Client: The target is an MliC family protein from Silvimonas: MLHLAQKALVTGLLALPALAWATPEQINGRYECANGQAFTVQSNAEMSHVRIRYAYRILDLAQTPVASGAAWGDGEWLWHSKGADSFLEHDGNMIAFECHKVAD

The starting nanobody is: QVQLVESGGGLVQAGGSLRLSCAASGFTEGITLMRWYRQAPGKEREWVAAIKTASGRAYYADSVKGRFTISRDNAKNTVYLQMNSLKPEDTAVYYCNVRRRLTASLSRSYWGQGTQVTVSA

Consultant: All structures and binding effects here are model predictions, and experiments might show something different.

Client: The first design makes K52P and S105F, numbering sequentially along each chain. Lys52 in CDR2 forms a salt bridge with target Glu98, while Ser105 in CDR3 only grazes target Ala84 and Lys101. What happens?

Consultant: The pair is predicted to be beneficial and becomes the parent. Phe105 rests against target Gly83, and Pro52 hardly reaches Glu98. Binder Arg99 now forms a salt bridge with Glu98, though it loses a hydrogen bond to the target's Glu32 backbone. Added packing and a replacement charge pair may both help.

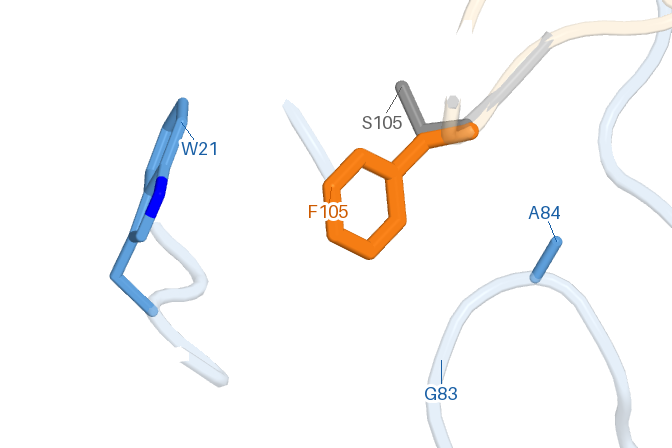
S105F near target Trp21, Gly83 and Ala84, with the old side chain gray, the new one orange and target residues blue. These views use one predicted model apiece and draw its polar contacts as dashes; some don't hold up in repeat predictions, and the text doesn't count them.

Client: Next come A50I and S107W. Ala50 in CDR2 lightly touches target Ala34. Ser107 in CDR3 hydrogen-bonds to target His100 and pairs backbone to backbone with Lys101 and Ala103.

Consultant: Predicted affinity is much lower. No reliable pose emerges, so the new contacts are unknown. Either larger side chain might crowd the interface.

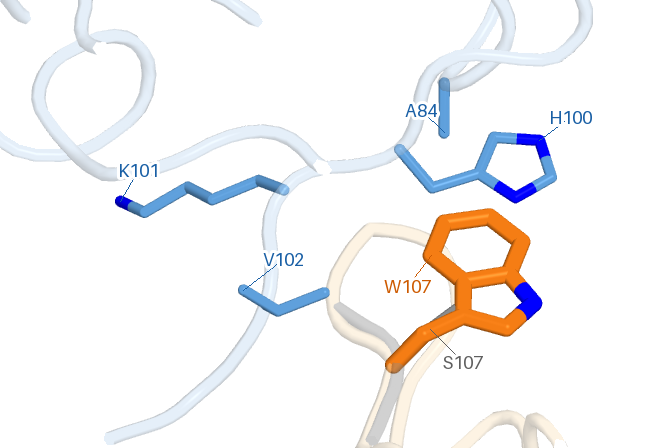
S107W with target Ala84, His100, Lys101 and Val102.

Client: What about F105T with S107L? Phe105 lies against target Gly83, and Ser107 has its bonds to target His100, Lys101 and Ala103.

Consultant: This design is predicted to bind far more weakly, with no dependable placement. It gives up both an aromatic ring and the hydroxyl that can bond to His100, and either loss could matter.

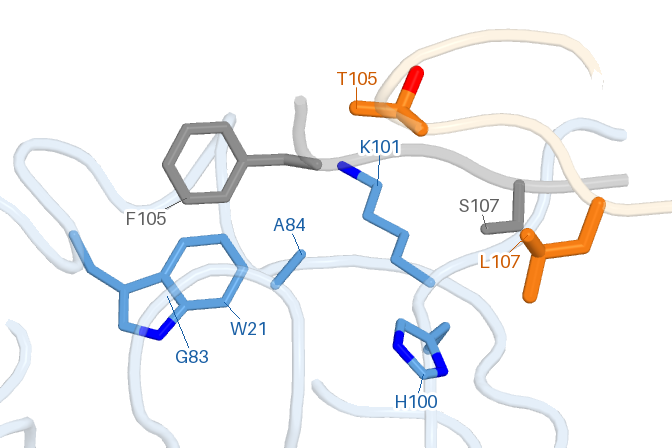
S107L and F105T with target Trp21, Gly83, Ala84, His100 and Lys101.

Client: Take R99H and R108V, both in CDR3. Arg99 bonds to the side chain and backbone of target Glu98 and leans on His100. Arg108 just brushes target Ala103 and Asp104.

Consultant: The modelled interaction gets much weaker, and the pose is uncertain. Histidine is shorter than arginine and mostly uncharged, so losing the Glu98 salt bridge is plausible, although R108V may contribute.

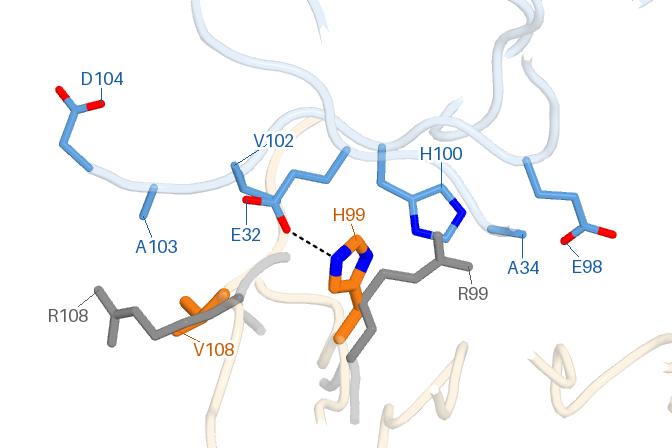
R99H and R108V with target Glu32, Glu98, His100, Ala103 and Asp104.

Client: And L106I with S107N? Leu106 in CDR3 lies along target Lys101, Val102 and Ala103, the stretch that pairs with Ser107's backbone.

Consultant: Together they are expected to reduce affinity sharply. Without a trustworthy structure I can only guess that altered side-chain shapes disturb this close pairing. The parent keeps Leu106 and Ser107.

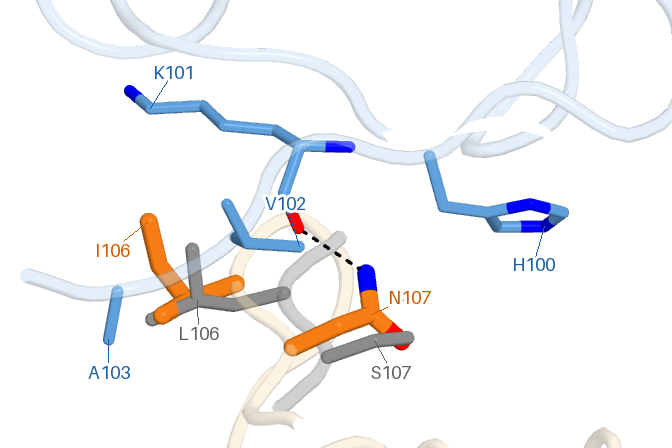
S107N and L106I with target His100, Lys101, Val102 and Ala103.

Client: Suppose R99T is the only change, replacing the arginine that holds target Glu98 and touches His100.

Consultant: That is predicted to be strongly deleterious, and no convincing complex forms. This parent evidently depends on position 99. Small, polar threonine probably replaces neither arginine's charge pairing nor its packing on His100.

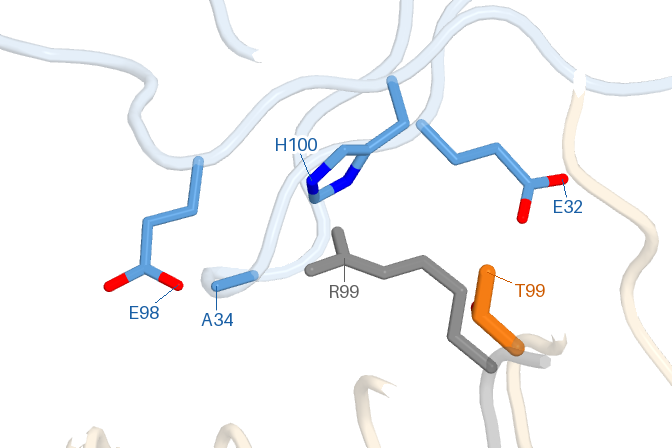
R99T with target Glu32, Ala34, Glu98 and His100.

Client: How about R99S with F105Y? Arg99 contacts target Glu98 and His100, and Phe105 contacts target Gly83.

Consultant: Predicted affinity is far lower, again without a credible pose. Serine offers even less reach than threonine, which could explain the result without any effect from tyrosine's extra hydroxyl.

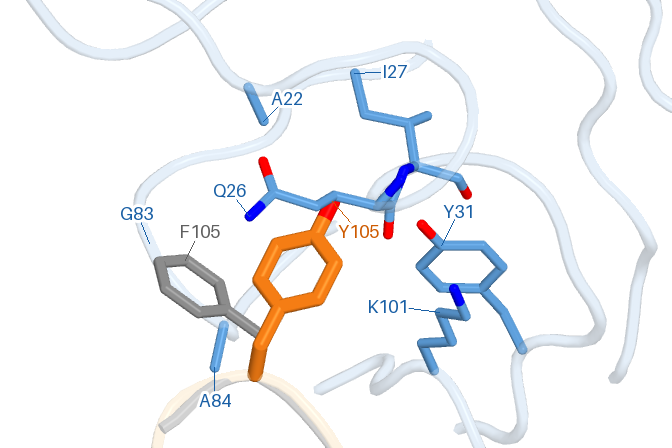
F105Y with target Gln26, Tyr31, Gly83, Ala84 and Lys101.

Client: Now S109L, in CDR3. Ser109 hydrogen-bonds to target Glu32.

Consultant: The modelled interaction gets much stronger, and this design becomes the parent. Leu109 packs against target Glu32 and Val102. Covering valine and the carbon stem of glutamate seems worth more than serine's hydrogen bond, which water can readily supply instead. A charged target residue can still offer useful nonpolar surface.

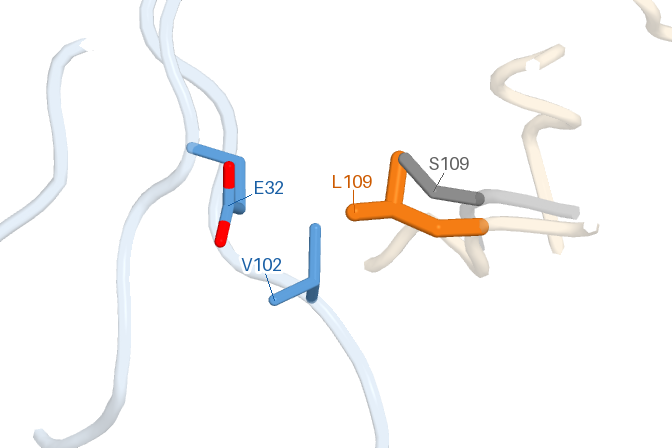
S109L with target Glu32 and Val102.

Client: Then P52N and R99I. In this parent, Pro52 rests on target Glu98, while Arg99 has its salt bridge to Glu98 and hydrogen bonds to that residue's backbone and to target His100.

Consultant: The combination is expected to enhance affinity and is carried forward. Asn52 hydrogen-bonds to Glu98, and Ile99 packs on target Glu32 and His100. Binder Leu33 gains contact with Glu98, and binder Trp47 and Tyr59 with target Ala34. Phe105 leaves target Trp21 and Gly83, and Ser107 loses its His100 bond.

Isoleucine offers more nonpolar surface than threonine or serine, while asparagine may take over the polar role at Glu98. Leu109 is also present now, so I cannot say isoleucine would suit the earlier parent, or credit either change alone.

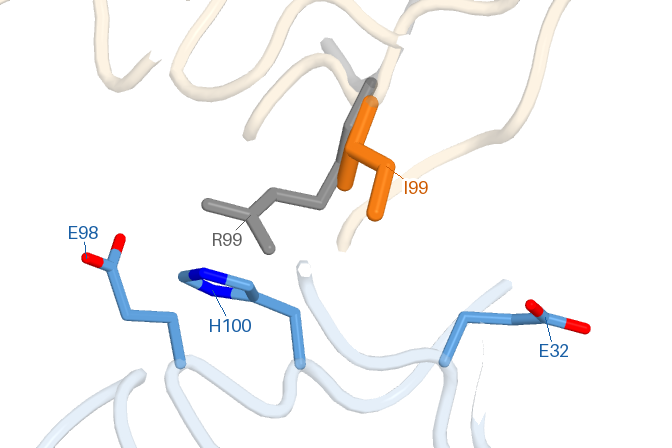
R99I with target Glu32, Glu98 and His100.

Client: What does T32L do? The binder's Thr32, in CDR1, only skims target His100.

Consultant: It is predicted to be neutral, so the parent stays. Leu32 does pack on His100, but an added contact need not bring a net benefit, perhaps because Ile99 already covers part of that residue.

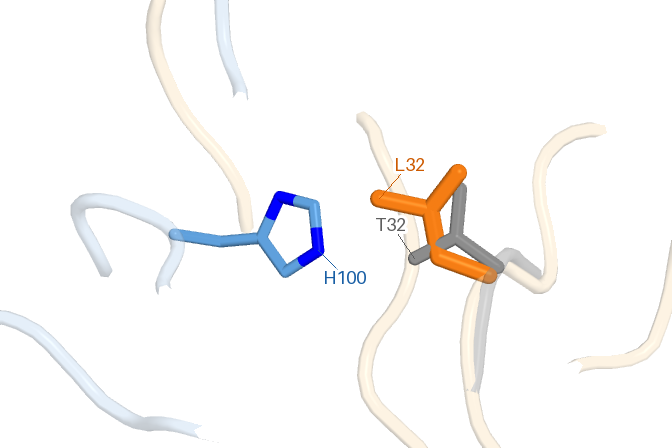
T32L with target His100.

Client: Consider A50F and S107I. Ala50 now sits against target Ala34, and Ser107 pairs through its backbone with target Lys101 and Ala103.

Consultant: Predicted affinity is lower. Phe50 contacts target Ala34, Asn35 and Phe97, and Ile107 keeps the backbone pairing while touching target His100 and Val102. New hydrogen bonds appear elsewhere, but binder Trp47 loses its bond to the Ala34 backbone, Arg35 its packing on Ala34, and Leu33 its contact with Glu98. The extra bulk may displace a better fit.

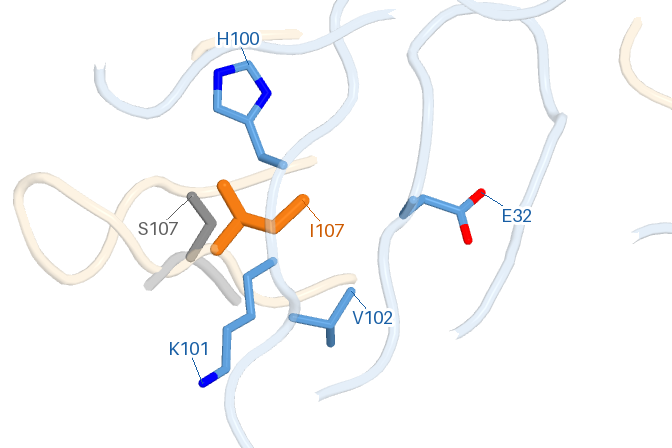
S107I with target Glu32, His100, Lys101 and Val102.

Client: Next are N52K and Y59N, both in CDR2. Asn52 and Tyr59 each hydrogen-bond to target Glu98, and Tyr59 also packs on it and on target Ala34 and Phe97.

Consultant: The design is predicted to bind much more weakly. Lys52 forms a salt bridge with Glu98, but Asn59 keeps only the Phe97 contact, and binder Leu33 loses Glu98. The charge pair apparently cannot make up for what the tyrosine and asparagine provide together.

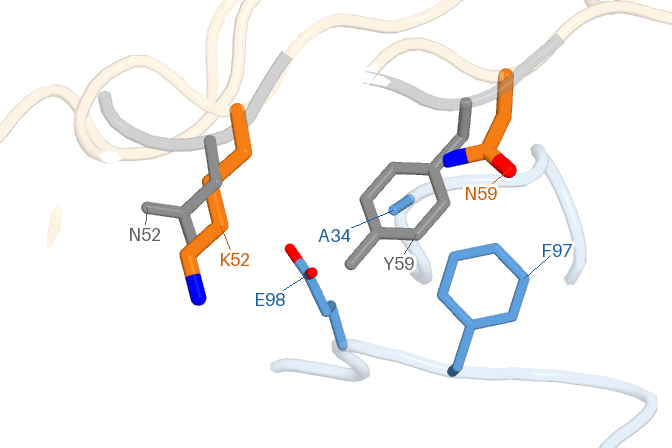
Y59N and N52K with target Ala34, Phe97 and Glu98.

Client: What if those same partners of target Glu98 change through N52H and Y59F?

Consultant: That is predicted to be deleterious, though less severely. Phe59 still packs on target Ala34 and Phe97, but His52 scarcely meets Glu98, neither hydrogen-bonds to it, and binder Leu33 loses it too. This suggests that the ring preserves useful packing while Glu98 still needs well-placed donors.

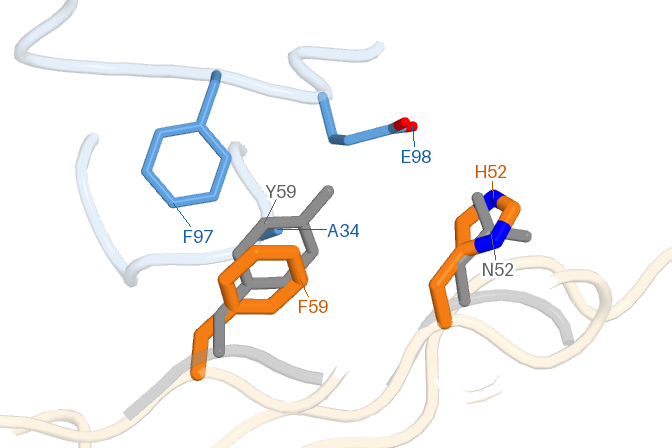
Y59F and N52H with target Ala34, Phe97 and Glu98.

Client: And A104K? Ala104 in CDR3 makes only glancing contact with target Gly83 and Ala84.

Consultant: Predicted affinity is about the same, and the parent is kept. Lys104 is just as loosely associated with those residues, so its charge probably faces solvent.

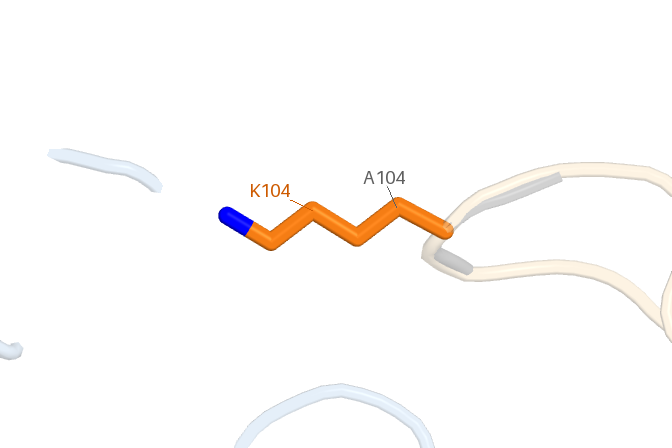
A104K, with no target residue close enough to be drawn.

Client: In CDR1, take L33I and R35W. Leu33 packs on target Ala34 and Glu98. Arg35 forms a salt bridge with target Glu32, hydrogen-bonds to the Cys33 backbone and touches Ala34.

Consultant: The modelled interaction gets far weaker. Trp35 packs on Cys33 and Ala34 and bonds to their backbones, but the salt bridge is gone and Ile33 misses Glu98. Binder Trp47 and Ala50 lose their hold on Ala34, although Ile99 gains target Val102. Lost charge pairing and crowding around Ala34 are both plausible causes.

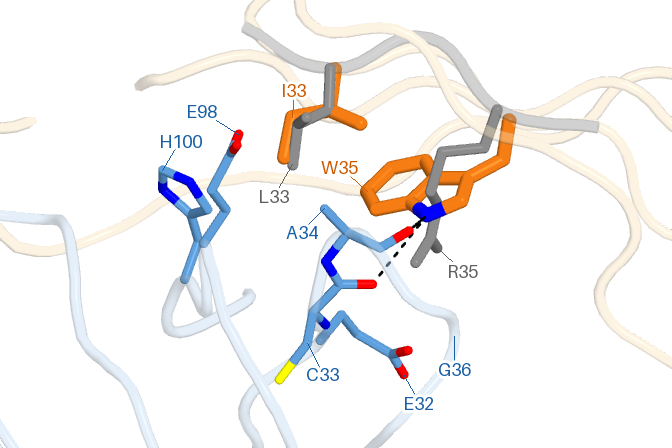
R35W and L33I with target Glu32, Cys33, Ala34, Gly36 and Glu98.

Client: How does R101F fare? Arg101 in CDR3 has only marginal contact with target Ala84.

Consultant: It is expected to reduce affinity. Phe101 packs on target Ala84 and His100, and binder Phe105 regains target Gly83, so the contacts do not explain the decline.

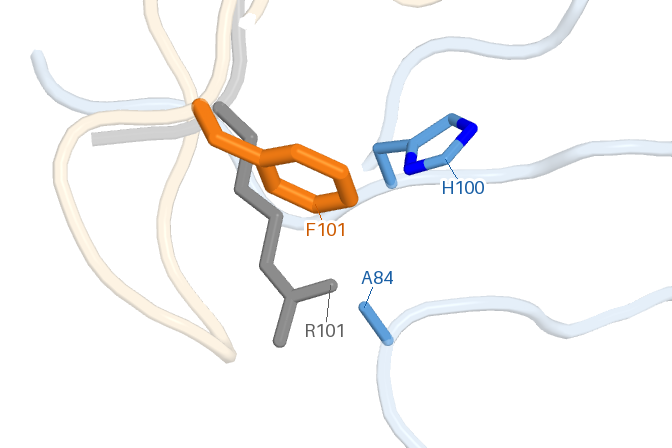
R101F with target Ala84 and His100.

Client: What about R35Y with F105R? Arg35 engages target Glu32, Cys33 and Ala34, and Phe105 now rests on target Gln26.

Consultant: These changes are predicted to be strongly deleterious. Tyr35 keeps contact with Cys33 and Ala34 but has no salt bridge, and Arg105 only grazes Gln26 and nearby residues. Binder Trp47 loses Ala34, and Leu33 loses Glu98. The resemblance to the Trp35 design suggests that rings fit poorly at 35, though each comes with a second change.

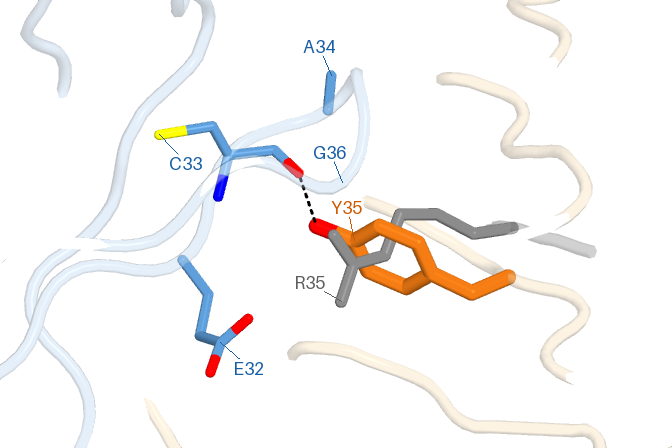
R35Y with target Glu32, Cys33, Ala34 and Gly36.

Client: Then A104L, replacing the alanine that brushes target Gly83 and Ala84?

Consultant: The change is predicted to be neutral and is not kept. Leu104 hardly touches Ala84, and binder Asn52 loses some packing on target Glu98. As with lysine, the side chain seems too peripheral to matter much.

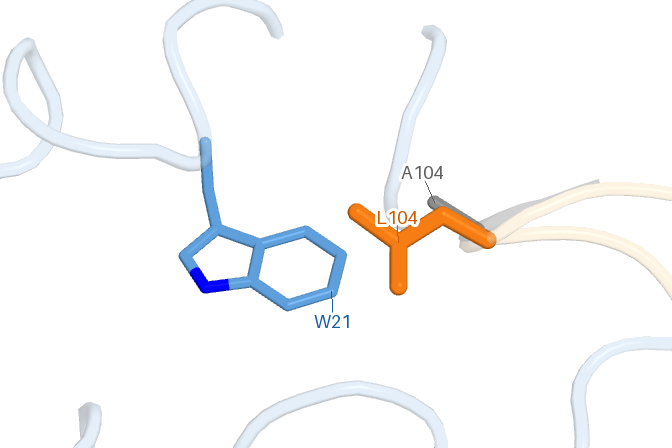
A104L with target Trp21.

Client: Which design is best overall, and what does this target want?

Consultant: The best carries K52N, R99I, S105F and S109L. It has a confidently modelled interface and is predicted to bind far more tightly than the start: QVQLVESGGGLVQAGGSLRLSCAASGFTEGITLMRWYRQAPGKEREWVAAINTASGRAYYADSVKGRFTISRDNAKNTVYLQMNSLKPEDTAVYYCNVIRRLTAFLSRLYWGQGTQVTVSA

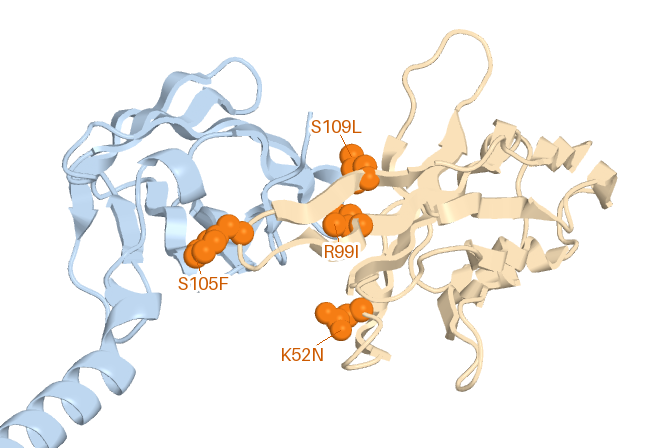
The final complex, with the target pale blue, the binder pale orange and side chains that differ from the start as orange spheres.

Consultant: The predictions favor nonpolar packing across target Glu32, His100 and Val102. Leu109 is the clearest case, and Ile99 suits this surface in the company of Asn52 and Leu109. Target Glu98 appears to want hydrogen-bond donors, supplied by Asn52 and Tyr59, whose ring also covers target Ala34 and Phe97.

Around target Glu32 through Gly36, the predictions favor keeping the binder's positively charged Arg35, small Ala50, and Leu33 and framework Trp47 against Ala34. Along target Lys101 through Ala103, they favor Leu106 for packing and a small serine at 107, where the backbones pair. Phe105 adds packing, though its partner varies, while binder positions 32 and 104 tolerate the changes tried without predicted gain.

They disfavor threonine at 99 in the parent tested and phenylalanine at 101. On the evidence of paired changes only, they also argue against serine or histidine at 99, rings at 35, larger residues at 50 or 107, and removing the Glu98 donors at 52 and 59.